A histidine, able to donate or accept hydrogen bonds, sits beside a tyrosine in a largely helical site on the target, a lysozyme inhibitor LprI family protein from Paraburkholderia. The binder is a nanobody of 116 residues, numbered sequentially along its chain. All structures here are models, and all effects on binding are predicted from them rather than measured.

Target sequence: MREHETNYRNVCTLLAVTVCASGKTRYSGPFDYHDFKPSAAYFHGRSPAEVAHLCPTAEHASTEDLEECELREFERATATLKRKITELTAKIRKNDETDAKPEDEPVALPSFLEAQAAWVQYRDNYCYSAAYYMGEGSEKYIRFFICMSSMTKARTKELGQFFD

Starting nanobody, the first baseline: QVQLQESGGGLVQAGGSLRLSCAASGNTELIYYMGWYRQAPGKEREFVAGIKGGGTRYADSVKGRFTISRDNAKNTVYLQMNSLKPEDTAVYYCAAGLLWGLYPYWGQGTQVTVSS

Computed backbone of the complex, before any changes:
């Protein structure tokens, strides 16, 4: 079971909370995607073949199955982005430190790292906005992780265009 | 990879102070955020304080009592905890957010116990 269900109770526990008492679901209110456990924990009791069929086809999939499938896709996209960033920062650092640069010229790596940090903030906020646009709809987390996966894959693709 | 090592926890009387440290090592250039979280027995882990660039953020329960700071040369963040209360008793965890923005790295945690 996902931990996001516990959050709605904590917001509504005390004093004058009549608005929060009924009608809340696991899709109500804000969430932090870092609180989702790895998708592998969700799929632990299913065979690899079962998951490999379930996620692409959505056959007989519950909403929670689909949420975890999209989280799984986001995890994969993130692993690829991690490898790309690691490779690219090493390349940029080597170029910054190599012979021909005058000592008083700005180097590339600090600006690259700041850009990547800003991109993480941009992606997260854009995808939260897309999720909250659904209100309390049951497709809230599915839409969120589709957005996160899509933007993460696009970022990986665009990195490196100007760094040889 | 990134490794986080917390230190500075312990037992202190109410009204006292402690300073926690979290030293980051490894590929520390990949860290865009560092912060402190805490977890009391039987409770969910909760945000305490965070630092990103030059900006700081605090949970309402600790504003005015706790201060987060960073020594960039040492890749270390500190949590100065003043005017401690028994309600501050928890395991305090350091967290580092990375440039790909998924699961943060966590330290092992350090126990803070505030006695009356």
């Amino acid at each position: 079971m996902r931990e996001h269900e516990t959050n709605y109770r904590n917001v509504c526990t005390l004093l004058a909370v009549t608005v929060c008492a009924s009608g809340k679901t696991r899709y109500s209110g804000p969430f932090d995607y870092h609180d989702f456990k790895p998708s592998a924990a969700y799929f632990h009791g299913r065979s690899p073949a079962e998951v490999a069929h379930l996620c692409p086809t959505a056959e007989h999939a519950s909403t929670e199955d689909l949420e975890e499938c999209e989280l799984r896709e986001f995890e994969r996209a993130t692993a690829t982005l991690k490898r790309k960033i690691t490779e690219l920062t090493a390349k940029i650092r080597k170029n910054d430190e190599t012979d021909a640069k005058p000592e008083d010229e700005p180097v590339a790596l600090p600006s690259f790292l700041e850009a990547q940090a800003a991109w993480v903030q941009y992606r997260d906020n854009y995808c939260y906005s897309a999720a909250y646009y659904m209100g309390e709809g049951s497709e809230k987390y599915i839409r969120f992780f589709i957005c996160m996966s899509s933007m993460t894959k696009a970022r990986t693709k665009e990195l490196g265009q100007f760094f040889d | 990879q990134v490794q986080l090592q917390e230190s500075g926890g312990g037992l202190v009387q109410a009204g006292g102070s402690l300073r926690l440290s979290c030293a980051a090592s490894g590929n520390t250039e990949l860290i865009y955020y560092m912060g402190w979280y805490r977890q009391a027995p039987g409770k969910e882990r909760e945000f305490v304080a965070g630092i990103k660039g030059g900006g700081t953020r605090y949970a309402d329960s600790v504003k005015g009592r706790f201060t987060i700071s960073r020594d960039n040369a040492k890749n270390t963040v500190y949590l100065q905890m003043n005017s401690l209360k028994p309600e501050d008793t928890a395991v305090y965890y350091c967290a580092a957010g990375l440039l790909w923005g998924l699961y943060p790295y966590w330290g092992q945690g350090t126990q803070v116990t505030v006695s009356s």

Here Leu102→Gly is examined in the nanobody's CDR3 loop, and predicted binding is enhanced. Leucine rests against target Tyr33, Phe74, Glu75 and Thr78, whereas glycine only grazes that patch. Giving up packing helps, so the loop may need room or backbone freedom here. This design becomes the baseline.

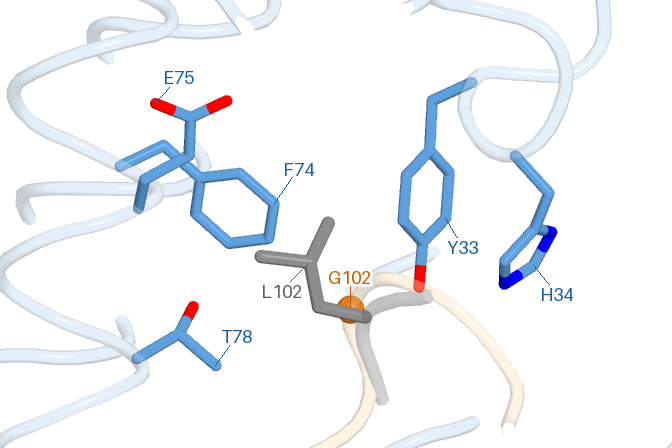
Leu102→Gly, with the old side chain in gray, the new residue in orange and target residues, including Tyr33, Phe74 and Thr78, in blue. These views use one predicted model apiece and draw its polar contacts as dashes; the text goes by what most predictions agree on, which may be fewer bonds.

If you make Gly101→Ser, predicted binding drops sharply. Glycine lightly touches target Tyr33, Val120 and Arg123, but the serine design cannot be placed reliably on the target. Perhaps even a small side chain crowds the loop. Gly101 stays.

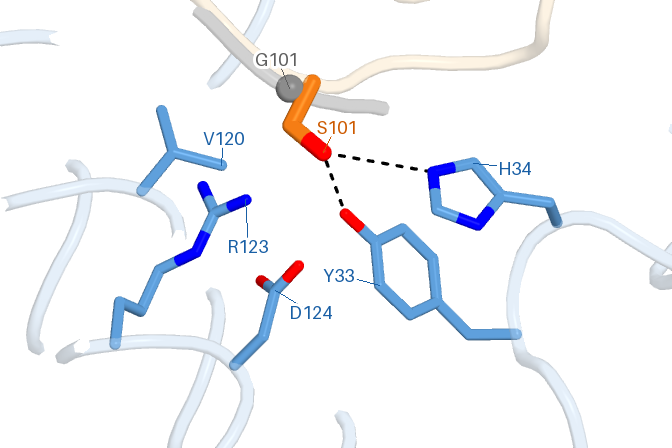
Gly101→Ser beside target Tyr33, Val120 and Arg123.

The Trp100→Tyr design is predicted to bind far worse. Tryptophan lies across target Thr78, Leu81, Lys82 and Ile85, and its backbone hydrogen-bonds to target Arg123. Tyrosine keeps only the Leu81 and Lys82 contacts, suggesting that one ring cannot cover this helical face. Trp100 is retained.

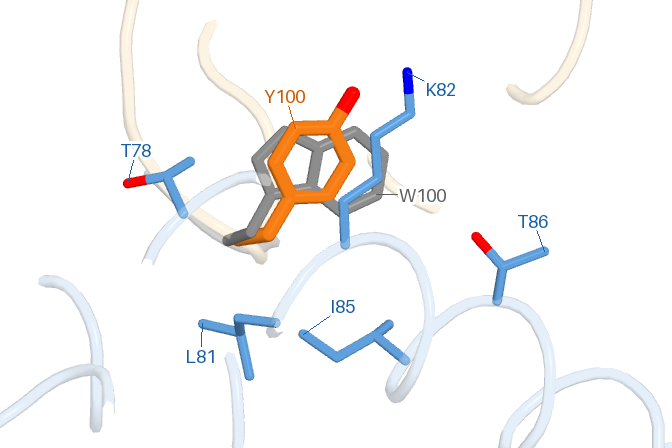
Trp100→Tyr with target Thr78, Leu81, Lys82 and Ile85.

Here Gly101→Phe is examined, and modelled binding is greatly diminished. Glycine's light contacts with target Tyr33, Val120 and Arg123 give way to an uncertain placement. A large nonpolar side chain fares as poorly as serine, which points to a need for glycine itself. The baseline stands.

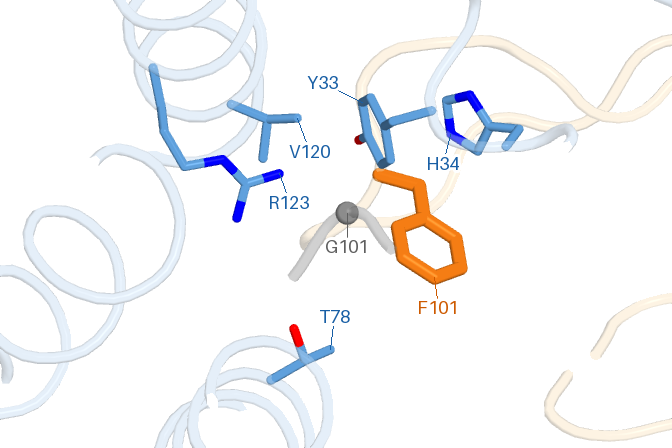
Gly101→Phe among target Tyr33, Thr78, Val120 and Arg123.

If you combine Leu99→Ile, Gly102→Gln and Tyr105→Phe, predicted binding goes down. Isoleucine keeps leucine's contacts with target Gln116 and Ala117 and adds Ile85. Glutamine lies against target Phe74, Glu75 and Thr78, hydrogen-bonding to Thr78 and, through its backbone, to His34. However, Phe105 lacks tyrosine's hydrogen bond to target Lys82, and binder Tyr103 loses its bond to the backbone of target Lys37. No single substitution can be blamed, and none is kept.

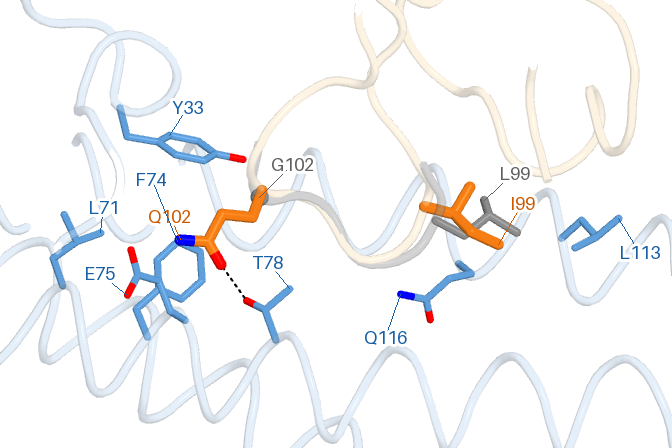
Leu99→Ile and Gly102→Gln with target Phe74, Glu75, Thr78 and Gln116.

The Pro104→Leu design is predicted to bind better. Both residues lean on target His34, so the contacts do not explain the gain. Leucine may fit the ring more closely or relax a backbone that proline constrains. Leu104 joins the baseline.

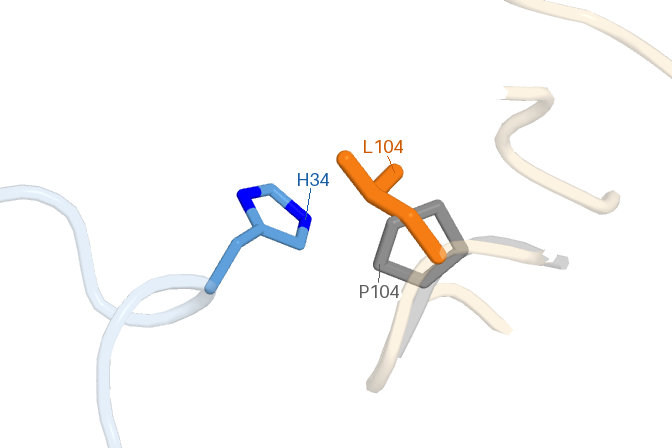
Pro104→Leu next to target His34.

Here Tyr32→Glu, Gly101→Asp and Leu104→Ser are examined together, and computed binding is much weaker. In the baseline, binder Tyr32 covers target Ala117 and Val120, and Leu104 meets target His34. The new design has no dependable placement to compare. Losing Gly101 could be enough, given the earlier substitutions there, though the other two may contribute. All are discarded.

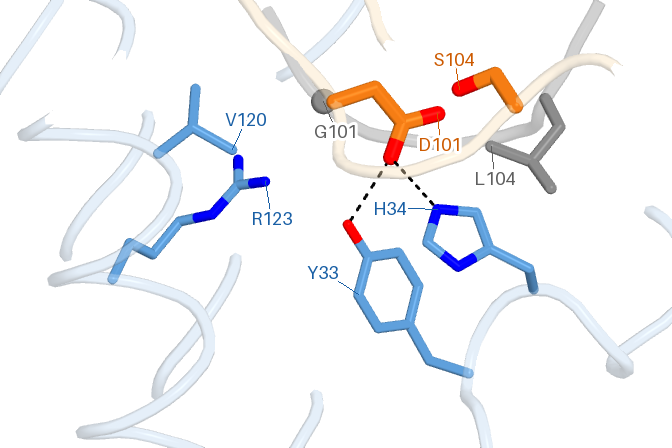
Gly101→Asp and Leu104→Ser near target Tyr33, His34, Val120 and Arg123.

If you make Tyr103→Asn, expected binding falls. Tyrosine sits against target Pro38 and Glu75, hydrogen-bonding to Glu75 and the Lys37 backbone. Asparagine, probably too short, makes no lasting contact. Binder Glu44, in the framework, also ends up near the like-charged target Glu3. Tyr103 remains.

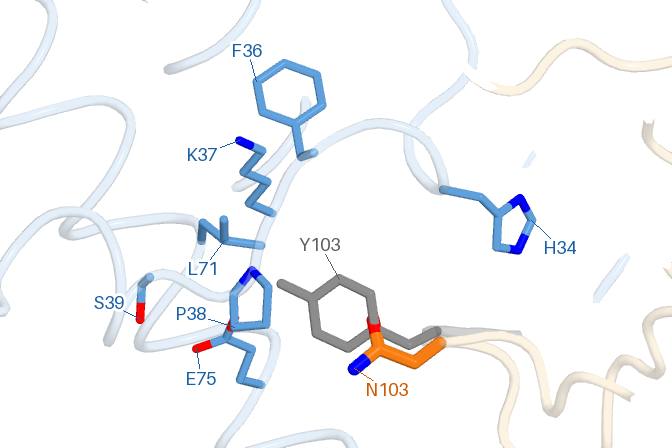
Tyr103→Asn with target Lys37, Pro38 and Glu75.

The Leu30→Tyr design is predicted to bind about the same. In CDR1, leucine brushes target Ile85 and Thr89, and the larger tyrosine settles against both. Meanwhile, binder Trp100 loses its backbone bond to target Arg123, so gain and loss may cancel. The baseline keeps Leu30.

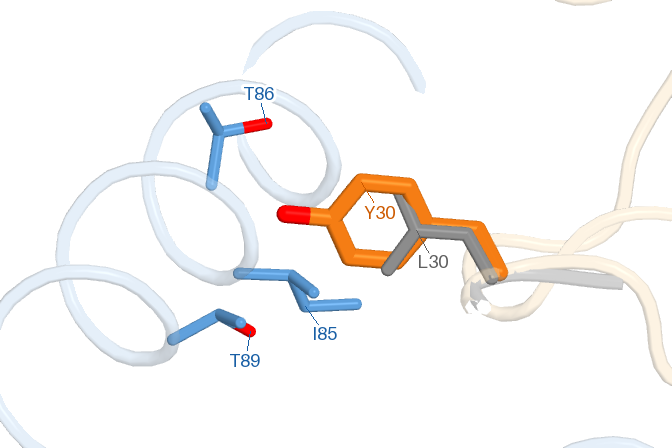
Leu30→Tyr beside target Ile85, Thr86 and Thr89.

Here Lys52→Asn, Trp100→Tyr and Gly102→Leu are examined, and predicted binding is severely reduced. The baseline has Lys52 against target Gln121, Trp100 across its helix and the Gly102 backbone bonded to target His34, while the new design finds no reliable position. Tyr100 and Leu102 are each less favorable in single comparisons, and the effect of Asn52 is unresolved. Nothing carries forward.

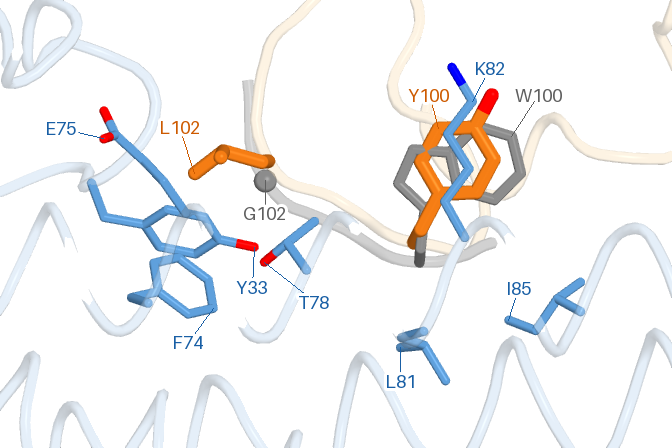
Trp100→Tyr and Gly102→Leu with target Phe74, Thr78, Leu81 and Ile85.

If you make Tyr103→His, modelled binding stays roughly level. Histidine preserves the packing with target Pro38 and Glu75 and the hydrogen bond to Glu75. The bond to target Lys37 disappears, as does binder Trp100's packing against target Thr78. Set beside asparagine, this suggests that a polar ring reaching Glu75 is sufficient. Tyr103 is kept.

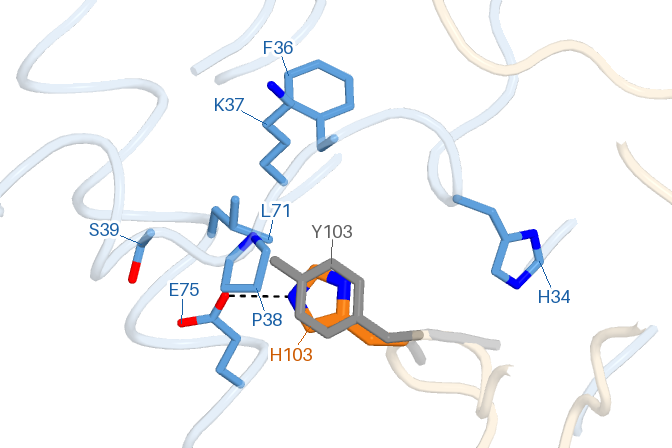
Tyr103→His near target Lys37, Pro38 and Glu75.

The design with binder substitutions Tyr33→Arg, Met34→Val and Gly97→Glu is predicted to bind better. None of the old residues holds a steady contact with the target, and neither does Val34. Arg33 now hydrogen-bonds to target His34, while Glu97 rests against that histidine and bonds to both it and target Tyr33. Binder Lys52 also gains a hydrogen bond to target Gln121. This polar network plausibly outweighs repulsion between Glu97 and nearby target Asp124, although the design does not separate the substitutions. All three enter the baseline.

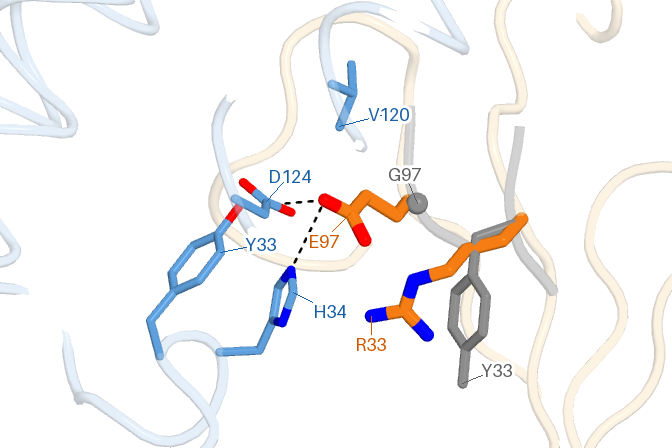
Binder Gly97→Glu and Tyr33→Arg with target Tyr33, His34 and Asp124.

Here Glu29→Asn, Tyr103→Leu and Tyr105→Phe are examined, and computed binding is greatly weakened. In the baseline, Glu29 forms a salt bridge with target Arg93, Tyr103 bonds to target Lys37 and Glu75, and Tyr105 skims target Lys82. The new placement is too uncertain to read. Removing the charge and both hydroxyls is a plausible cause, but their shares are unknown. The baseline is unchanged.

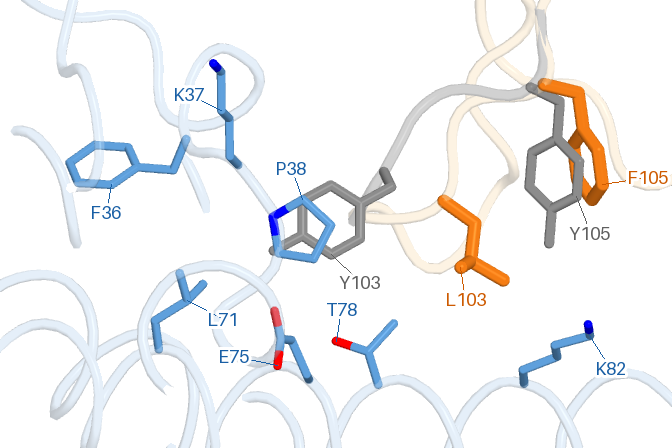
Tyr103→Leu and Tyr105→Phe, overlaid on the earlier design's pose, with target Lys37, Pro38, Glu75 and Lys82.

If you make Arg33→Ser in the binder, predicted binding holds about steady. Serine loses arginine's hydrogen bond to target His34, and binder Lys52 loses its bond to target Gln121. Both bonds appear dispensable, which hints that Glu97 matters more to the earlier gain, though Val34 or the removal of binder Tyr33 could also count. Arg33 stays.

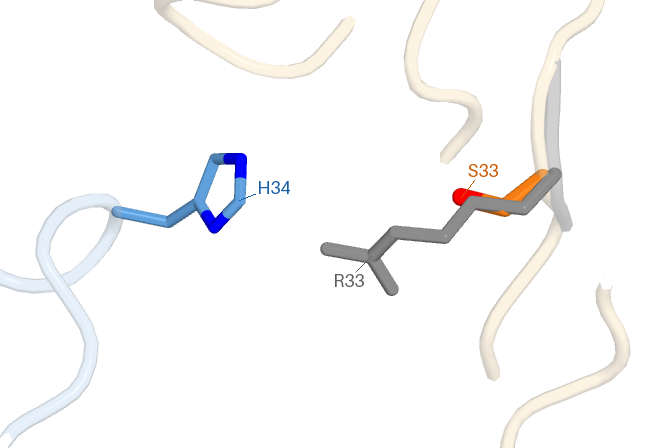
Binder Arg33→Ser beside target His34.

The Gly102→Thr design is predicted to bind far worse. Threonine presses against target Phe74 and Thr78 but loses glycine's backbone bond to target Tyr33, while binder Gly101 gains backbone bonds to target Tyr33 and Arg123. These contacts do not account for so large a drop. A branched side chain may strain the loop, consistent with glycine's advantage over leucine. Gly102 is retained.

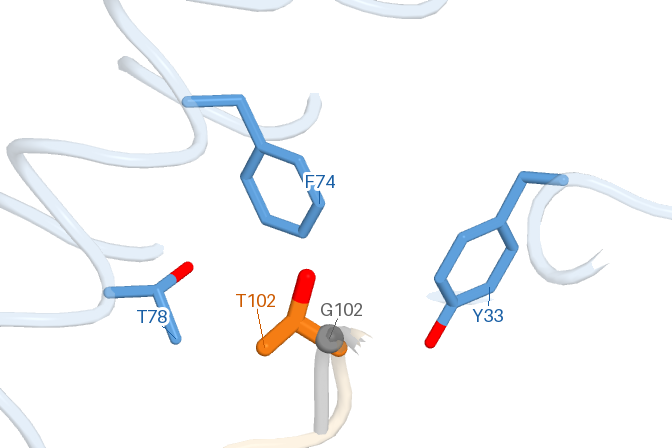
Gly102→Thr with target Tyr33, Phe74 and Thr78.

The best design overall carries Tyr33→Arg, Met34→Val, Gly97→Glu, Leu102→Gly and Pro104→Leu. It is predicted to bind far better than the starting nanobody, and its interface is modelled with confidence.

Final sequence: QVQLQESGGGLVQAGGSLRLSCAASGNTELIYRVGWYRQAPGKEREFVAGIKGGGTRYADSVKGRFTISRDNAKNTVYLQMNSLKPEDTAVYYCAAELLWGGYLYWGQGTQVTVSS

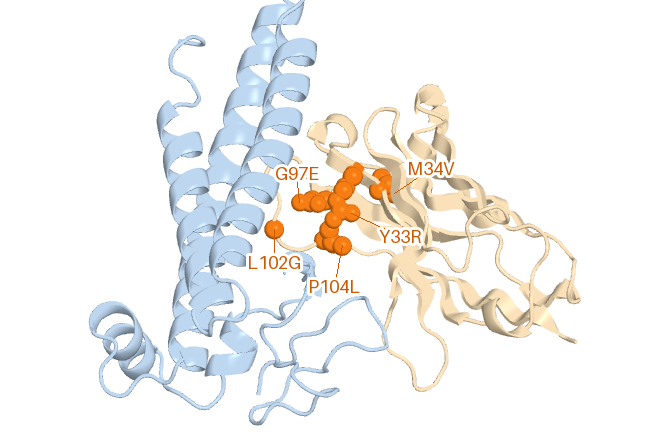
The whole final complex, with the target in pale blue, the binder in pale orange and side chains that differ from the start as orange spheres.

The predictions favor a binder that grips this target mainly through CDR3. They prefer a broad tryptophan at position 100, spanning target Thr78 to Ile85, followed by glycines at 101 and 102. Position 103 suits a hydrogen-bonding ring, tyrosine or histidine, that reaches target Pro38 and Glu75, and position 104 suits leucine over proline. Glutamate at 97, bonded to target Tyr33 and His34, looks useful, though it is tested only in combination.

Binder Glu29, Tyr32 and Leu99 supply a salt bridge and packing whose separate value is untested, while positions 30 and 33 each tolerate an alternative. The predictions argue against side chains at 101 or 102, a smaller ring at 100 and a short amide at 103. At 102 in particular, added packing accompanies weaker predicted binding, so the space beside target Phe74 and Thr78 seems best left unfilled.